The starting design is a 120-residue nanobody that sits across helices and strands of its target, a sugar tyrosine-protein kinase from Citrobacter amalonaticus (possibly a single domain of it). Every structure and outcome here is computed, and none is a laboratory measurement.

Target sequence: MVYRLYAEVRNEAQEKVAYFQSLYNKNDFSNMYANGTNDFQKITSKEDFFMLMRKKKEILGDFIKSDLISSNVINANVVVLTYRSTYTHYSLVEEFTLMRKDDSDKLRLGTYFIDDGGKRGKVIKL

Starting nanobody: QVQLQESGGGLVQAGGSLRLSCAASGSTFNIYFMGWYRQAPGKEREFVAGIYVNGLPLYADSVKGRFTISRDNDTVYLQMNSLKPEDTAVYYCAARVLLGNFLNIAATYWGQGTQVTVSS

In silico complex, binder last:
């Protein structure tokens, strides 16, 4: 009997986030958006996503590095990753939710948030 | 700025049902996600079920098919059927709130928790 392990989906989610950060640095927002889930794209128009990414680049600068704070496999198809991310101008906490329809599908971006800077998510200007 | 009030916990025999409620109050217009986490003694807090503002539900594998999340305005309900002793925990409501317009800044607010005890 062959099953996809939670460890595999957790690793796949981390690779997808790394891919998104490389696209962000290249200003390839179109491919970032194309890798959003159907529900993500219904909630966020392409124009609104591009505006968010342009503002993010203007305020934070380029992505430099990140440290994984937590990875939470909700189920075999949904992984929540929380990072301490360093950008040109800020260090902050980001949360990515990666989702897929089933184990034959690819993980895509379901939600993206910057933490508000509470106890563990302090926003640090560099 | 968001207060969460849980209710509906209690003692139930295995195979029974409970319905948890979580009412949000305060600055609720930017709530993006509401859900339930649980924590049993000696264990880490774990996600149970939640619902996005667009109605998309999420379930942990351990509760799929037994629990149903639903939302009516700023109140979230968790219908828990076919309860098992391993469902015994304190259940915490959580709300995810968007704070900023530019950068998708979000905060998480927590309830005080409600005890669910399932006897065998």
């Amino acid at each position: 009997m062959v099953y996809r392990l939670y460890a595999e989906v957790r690793n796949e989610a981390q690779e997808k986030v790394a891919y998104f950060q490389s696209l962000y640095n290249k200003n390839d927002f179109s491919n970032m958006y194309a890798n959003g889930t159907n529900d993500f794209q219904k909630i966020t128009s392409k124009e609104d996503f591009f505006m968010l990414m342009r503002k993010k680049k203007e305020i934070l600068g380029d992505f430099i590095k990140s440290d994984l704070i937590s990875s939470n496999v909700i189920n075999a198809n949904v992984v929540v990753l929380t990072y301490r991310s360093t950008y040109t101008h800020y260090s902050l906490v980001e949360e990515f939710t990666l989702m897929r329809k089933d184990d034959s599908d690819k993980l895509r971006l379901g939600t993206y948030f910057i933490d508000d800077g509470g106890k563990r998510g302090k926003v640090i200007k560099l | 700025q968001v207060q969460l009030q849980e209710s509906g916990g209690g003692l139930v025999q295995a195979g029974g049902s409970l319905r948890l409620s979580c009412a949000a109050s305060g600055s609720t217009f930017n709530i993006y996600f509401m859900g339930w986490y649980r924590q049993a003694p000696g264990k880490e807090r774990e996600f149970v079920a939640g619902i996005y503002v667009n109605g998309l539900p999420l379930y942990a594998d351990s509760v799929k098919g037994r629990f149903t999340i639903s939302r009516d305005n700023d109140t979230v309900y968790l219908q828990m059927n076919s309860l098992k002793p391993e469902d015994t925990a304190v259940y915490y409501c959580a709300a995810r709130v968007l704070l900023g317009n530019f950068l998708n800044i979000a905060a998480t607010y927590w309830g005080q928790g409600t005890q669910v005890t399932v006897s065998s």

Residues are numbered sequentially along each chain, without an antibody numbering scheme. The binder's CDR3 runs beside a target strand, making backbone hydrogen bonds from N104 and A106 to target I114 and the following loop's D116. Binder Y32 and L98 rest on target F113, while CDR2 reaches target N75, V78, M99 and T111. From the framework, F47 touches target I74, and D61 hydrogen-bonds to target Y6 and A76. Each mutant is compared with the baseline, the best design up to that point.

## Y59F and L99W

Q: Binder Y59 hydrogen-bonds through its backbone to target N75, and L99 lies against target D116. What do Y59F and L99W do?

A: They bring a large predicted loss, with no reliable binding pose. A backbone bond should not need tyrosine's hydroxyl, so the bulky tryptophan is the likelier cause, though neither mutation is tested alone.

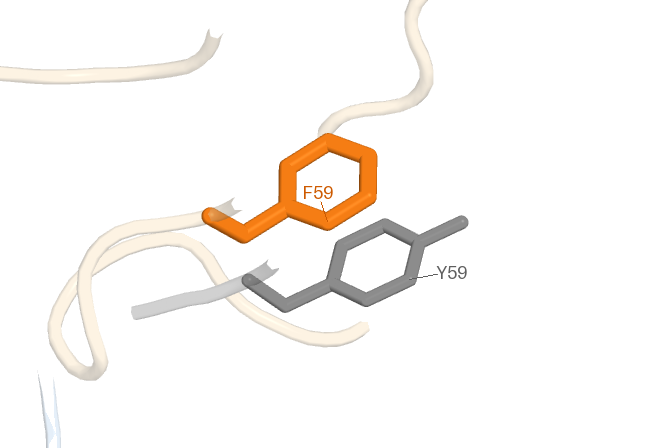
Y59F, with no target residue near enough to draw, in the close-up colours of gray for the old side chain, orange for the new and blue for the target. Each close-up shows one of several predicted models, with close polar atoms joined by dashes; the text goes by what most predictions agree on, which may be fewer bonds.

## R96K and F102E

Q: In CDR3, R96 forms a salt bridge with target E95, while F102 grazes the helical target residues L52 and K55. How do R96K and F102E fare?

A: The modelled interaction gets stronger, and this mutant becomes the baseline. Binder K96 keeps the bridge, E102 forms a new one with target K55, and N104 gains contact with target L52. Trading an underused ring for a complementary charge plausibly helps, although R96K may contribute too.

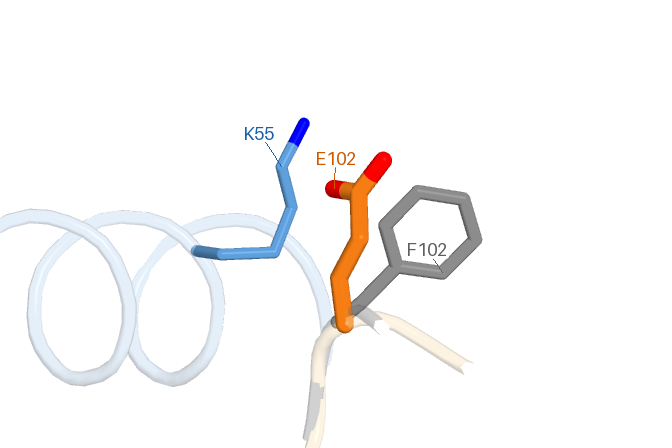
F102E beside target K55.

## L56W and L103E

Q: CDR2's L56 brushes target D39 and M99, and CDR3's L103 nestles against target K55, K56 and I59. What follows from L56W with L103E?

A: The mutant ranks far lower and cannot be placed with confidence. Despite the nearby lysines, glutamate may be a poor substitute for leucine against target I59. Tryptophan could also crowd its surroundings.

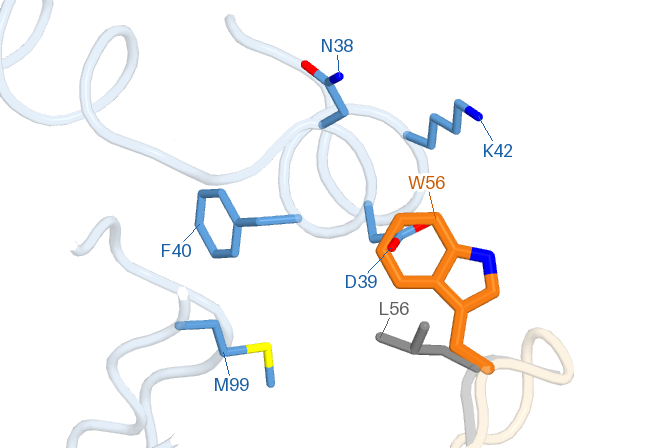
L56W laid onto the baseline pose, near target D39, F40, K42 and M99.

## L103Y and N104M

Q: Next to binder L103 and its helix contacts, N104 touches target L52 and hydrogen-bonds to the backbone of target Y112 and I114. What about L103Y with N104M?

A: This pair is predicted to be severely damaging, leaving no dependable pose. Methionine lacks the amide that bonds to target Y112, and tyrosine may fit badly in leucine's space.

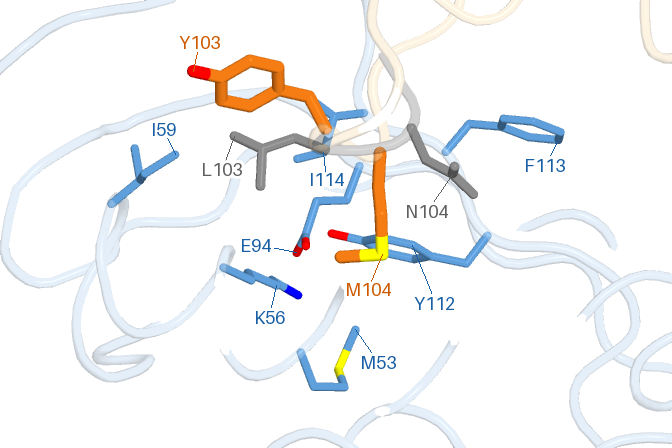
N104M and L103Y laid onto the baseline pose, near target K56, I59, Y112 and I114.

## L56M, K96F and N104I

Q: Binder L56 skims target D39 and M99, K96 pairs with target E95, and N104 bonds to the target strand. What happens with L56M, K96F and N104I?

A: The computed result is highly unfavorable, and the binder's position becomes uncertain. Phenylalanine cannot form the salt bridge, nor isoleucine the side-chain hydrogen bond, so losing these polar partners is a reasonable explanation.

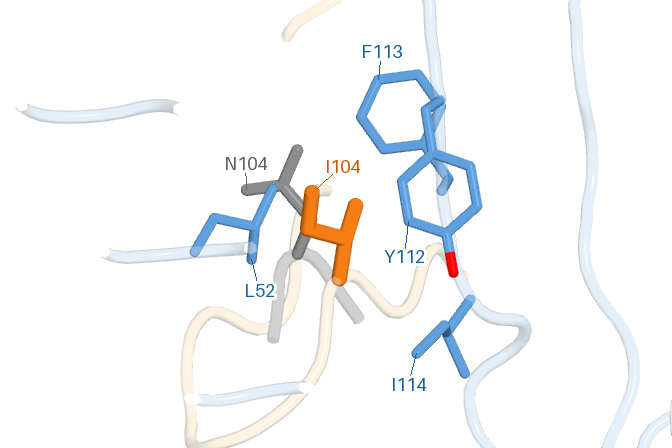
N104I laid onto the baseline pose, with target L52, Y112, F113 and I114.

## Y52P and L98F

Q: CDR2's Y52 covers target M99 and T111, and CDR3's L98 leans on target F113. Where do Y52P and L98F lead?

A: They lead to a steep predicted loss, without a trustworthy pose. Proline restricts the backbone and removes a hydrogen-bond donor, which could distort CDR2. The larger ring at binder position 98 may add to the problem.

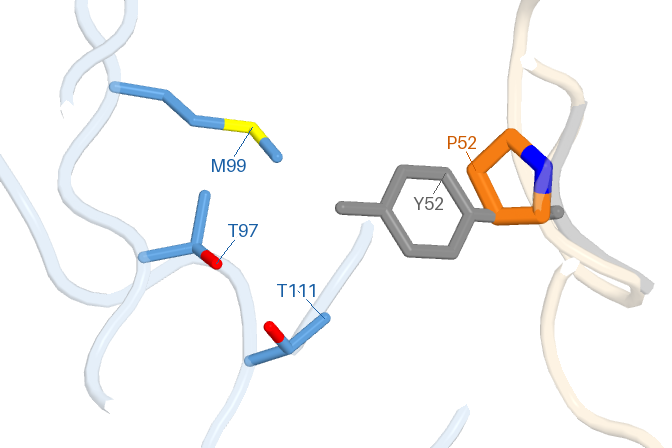
Y52P laid onto the baseline pose, facing target T97, M99 and T111.

## L98Y and A107K

Q: Binder L98 contacts target F113, and A107 contacts target D116. How does the interface respond to L98Y and A107K?

A: The modelled interaction gets weaker. Binder Y98 still meets target F113, and L103 picks up target I114, but K107 hardly reaches target D116. The lysine apparently gives up alanine's close contact without earning a salt bridge.

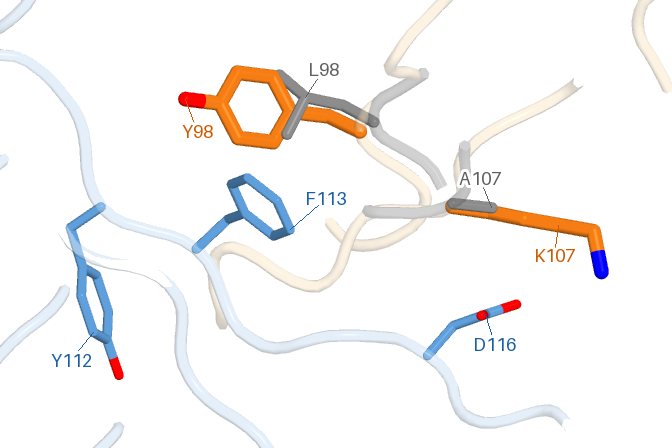
L98Y and A107K with target Y112, F113 and D116.

## L56R and A107Y

Q: Binder L56 is at the fringe of target D39 and M99, while A107 sits on target D116. What is the effect of L56R and A107Y?

A: This mutant ranks lower. Binder R56 forms a salt bridge with target D39, and Y107 lies on target D116 and G117. However, binder Y52 loses target T111 and binder N54 loses target I43, suggesting that the new contacts come at the expense of CDR2's fit.

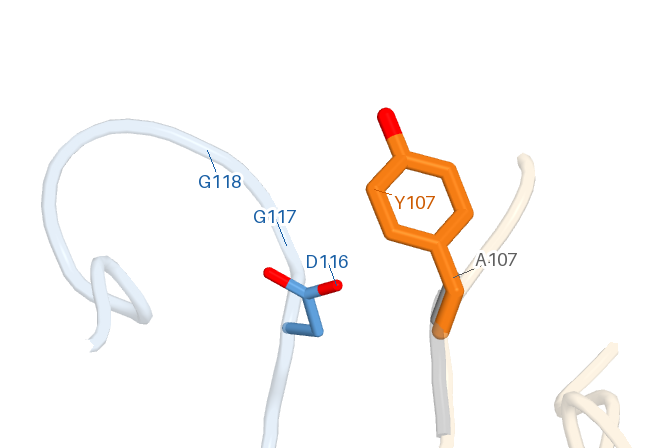
A107Y beside target D116, G117 and G118.

## Y32R and L58F

Q: CDR1's Y32 rests on target F113, and CDR2's L58 on target V78. What comes of Y32R and L58F?

A: The pair is computed to be unfavorable. Binder R32 stays on target F113, and F58 touches target M99 as well as V78. The contacts alone do not explain the drop.

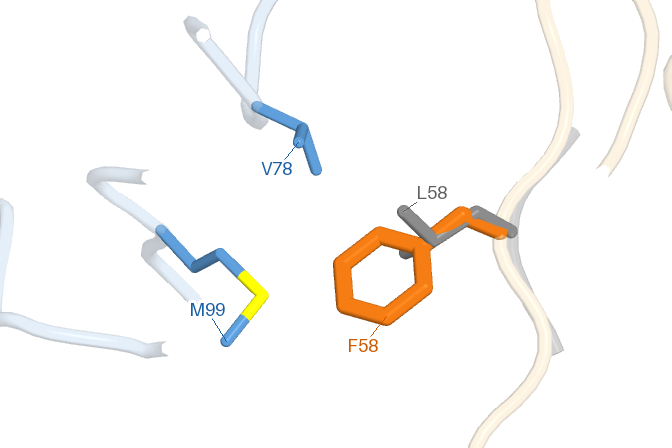
L58F with target V78 and M99.

## F33I, N54S and A107R

Q: CDR1's F33 has no stable target contact, CDR2's N54 touches target I43, and CDR3's A107 touches target D116. What do F33I, N54S and A107R change?

A: Together they give a predicted gain and become the baseline. Binder I33 reaches target F113, S54 hydrogen-bonds to target D39 while keeping I43, and neighbouring V53 joins it on I43. Binder R107 both contacts target D116 and forms a salt bridge, perhaps because its broad charged group suits the geometry better than lysine's tip. Any of these changes could contribute.

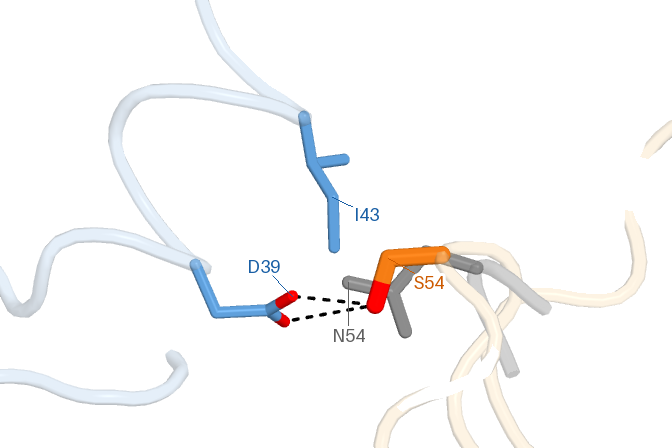
N54S with target D39 and I43.

## Y59F, E102W and I105L

Q: Binder Y59 bonds to target N75, E102 now simply rests against target K55, and I105 touches target I114 and D116. How do Y59F, E102W and I105L compare?

A: The outcome is a predicted loss. Binder F59 and L105 preserve the old contacts, while W102 moves onto a hydrophobic patch including target I59, L60, Y90 and I114. Binder L103 gains target L60 and I114, but V53 loses target I43 and N104 loses target L52. The extra burial may shift the binder away from a better fit.

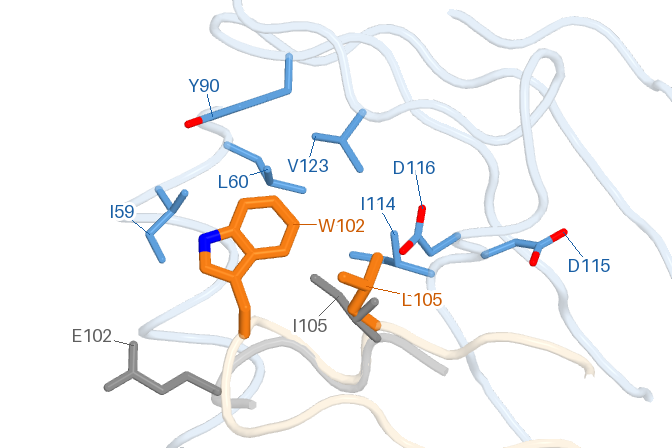
E102W and I105L near target I59, L60, Y90, I114 and D116.

## I33L and N104K

Q: Binder I33 touches target F113, and N104 contacts target L52 while bonding to target Y112 and I114. What results from I33L and N104K?

A: The modelled interaction weakens. Binder K104 retains target L52 and the backbone bond to I114, but the bond to Y112 disappears. Binder L33 slips off target F113, Y32 and V53 lose target I43, and L56 loses target D39. Precise side-chain shape may matter at both mutated positions.

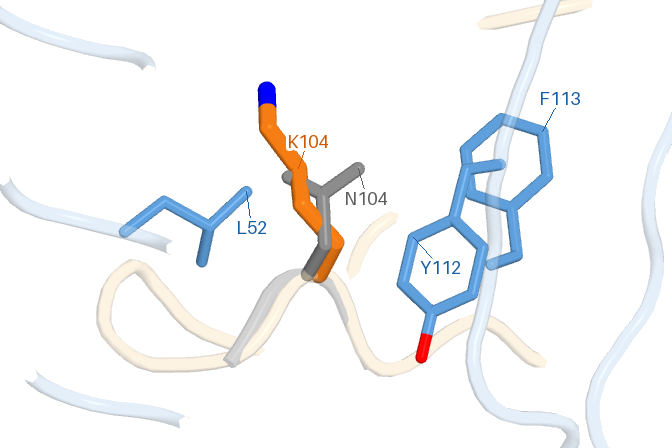
N104K with target L52, Y112 and F113.

## Y32K, L56K and L58I

Q: Binder Y32 now spans target I43 and F113, L56 touches target D39, and L58 meets target I74 and V78. What do Y32K, L56K and L58I do?

A: They are predicted to be tolerated, ranking about level, so the baseline stays. Binder K56 gains a salt bridge with target D39, but S54 loses both D39 and I43. Binder K32 keeps only target F113, and I58 only target V78. The new bridge seems to offset the lost contacts and no more.

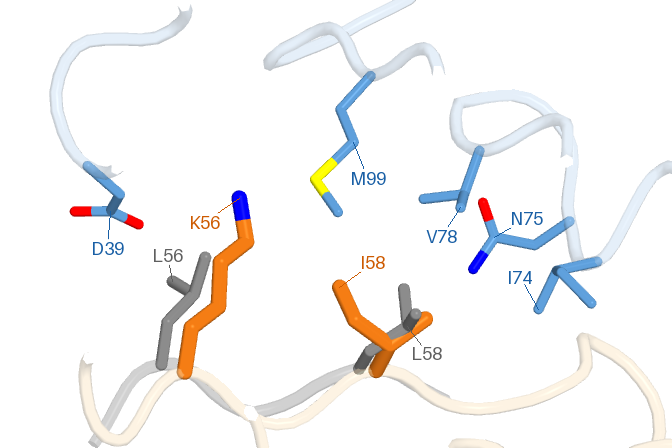
L58I and L56K with target D39, I74, V78 and M99.

## Y52L and L99T

Q: Binder Y52 lies on target M99 and T111, while binder L99 now only grazes target D116. How do Y52L and L99T turn out?

A: They are predicted to be advantageous and become the baseline. Both new side chains touch the target only lightly. Binder L58 moves from target I74 and V78 onto M99, and binder L103 gains target I114. Smaller residues may let their neighbours settle, but the contacts offer no clear explanation.

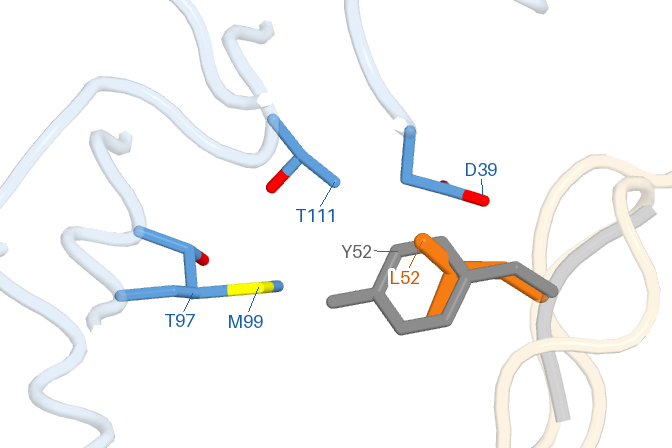
Y52L near target D39, T97, M99 and T111.

## Y32I, L52W and L103E

Q: Binder Y32 touches target I43 and F113, binder L52 skims target D39, M99 and T111, and L103 lies among target K55, K56, I59, L60 and I114. What about Y32I, L52W and L103E?

A: The mutant ranks much lower, with no reliable pose. Placing a charge against so much hydrophobic surface is a plausible cause, consistent with the earlier L103E mutant, but the other mutations could share responsibility.

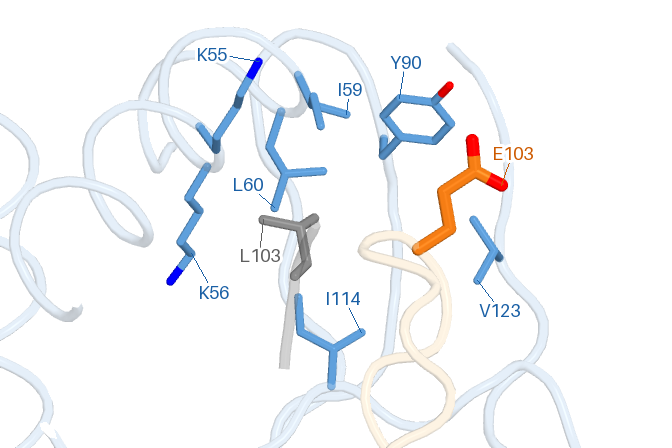
L103E laid onto the baseline pose, among target K55, K56, I59, L60 and I114.

## What this target wants

The best design carries F33I, Y52L, N54S, R96K, L99T, F102E and A107R. It ranks far above the start and has a confidently predicted interface.

Final nanobody: QVQLQESGGGLVQAGGSLRLSCAASGSTFNIYIMGWYRQAPGKEREFVAGILVSGLPLYADSVKGRFTISRDNDTVYLQMNSLKPEDTAVYYCAAKVLTGNELNIARTYWGQGTQVTVSS

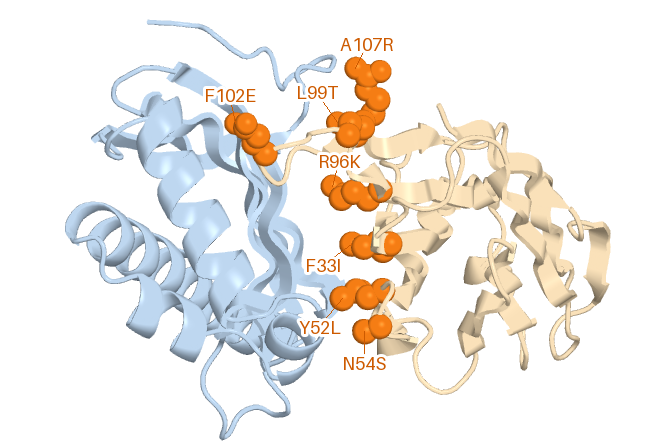
The final complex, with the target pale blue, the binder pale orange and the side chains that differ from the start as orange spheres.

The predictions favor a CDR3 that pairs its backbone with target I114 and D116. Within it, they favor leucine at binder position 103 against the target's hydrophobic patch, and asparagine at 104 for the bond to target Y112. Every mutant altering either ranks lower, though always with other mutations present. Around this core, they favor complementary charges: binder K96 at target E95, R107 at target D116 and E102 near target K55.

Target F113 suits nonpolar packing from binder Y32, I33, L98 and A106. In CDR2, the predictions favor modest side chains, with V53 on target I43, S54 bonding to target D39 and L58 on target M99. The framework contacts from F47 and D61 persist but are never varied.

The mutants suggest avoiding glutamate at binder position 103, hydrophobic replacements at 104, proline at 52, and added aromatic bulk at 56, 98 or 99. A new salt bridge or a wider contact patch brings no predicted gain in the cases here where it displaces contacts elsewhere.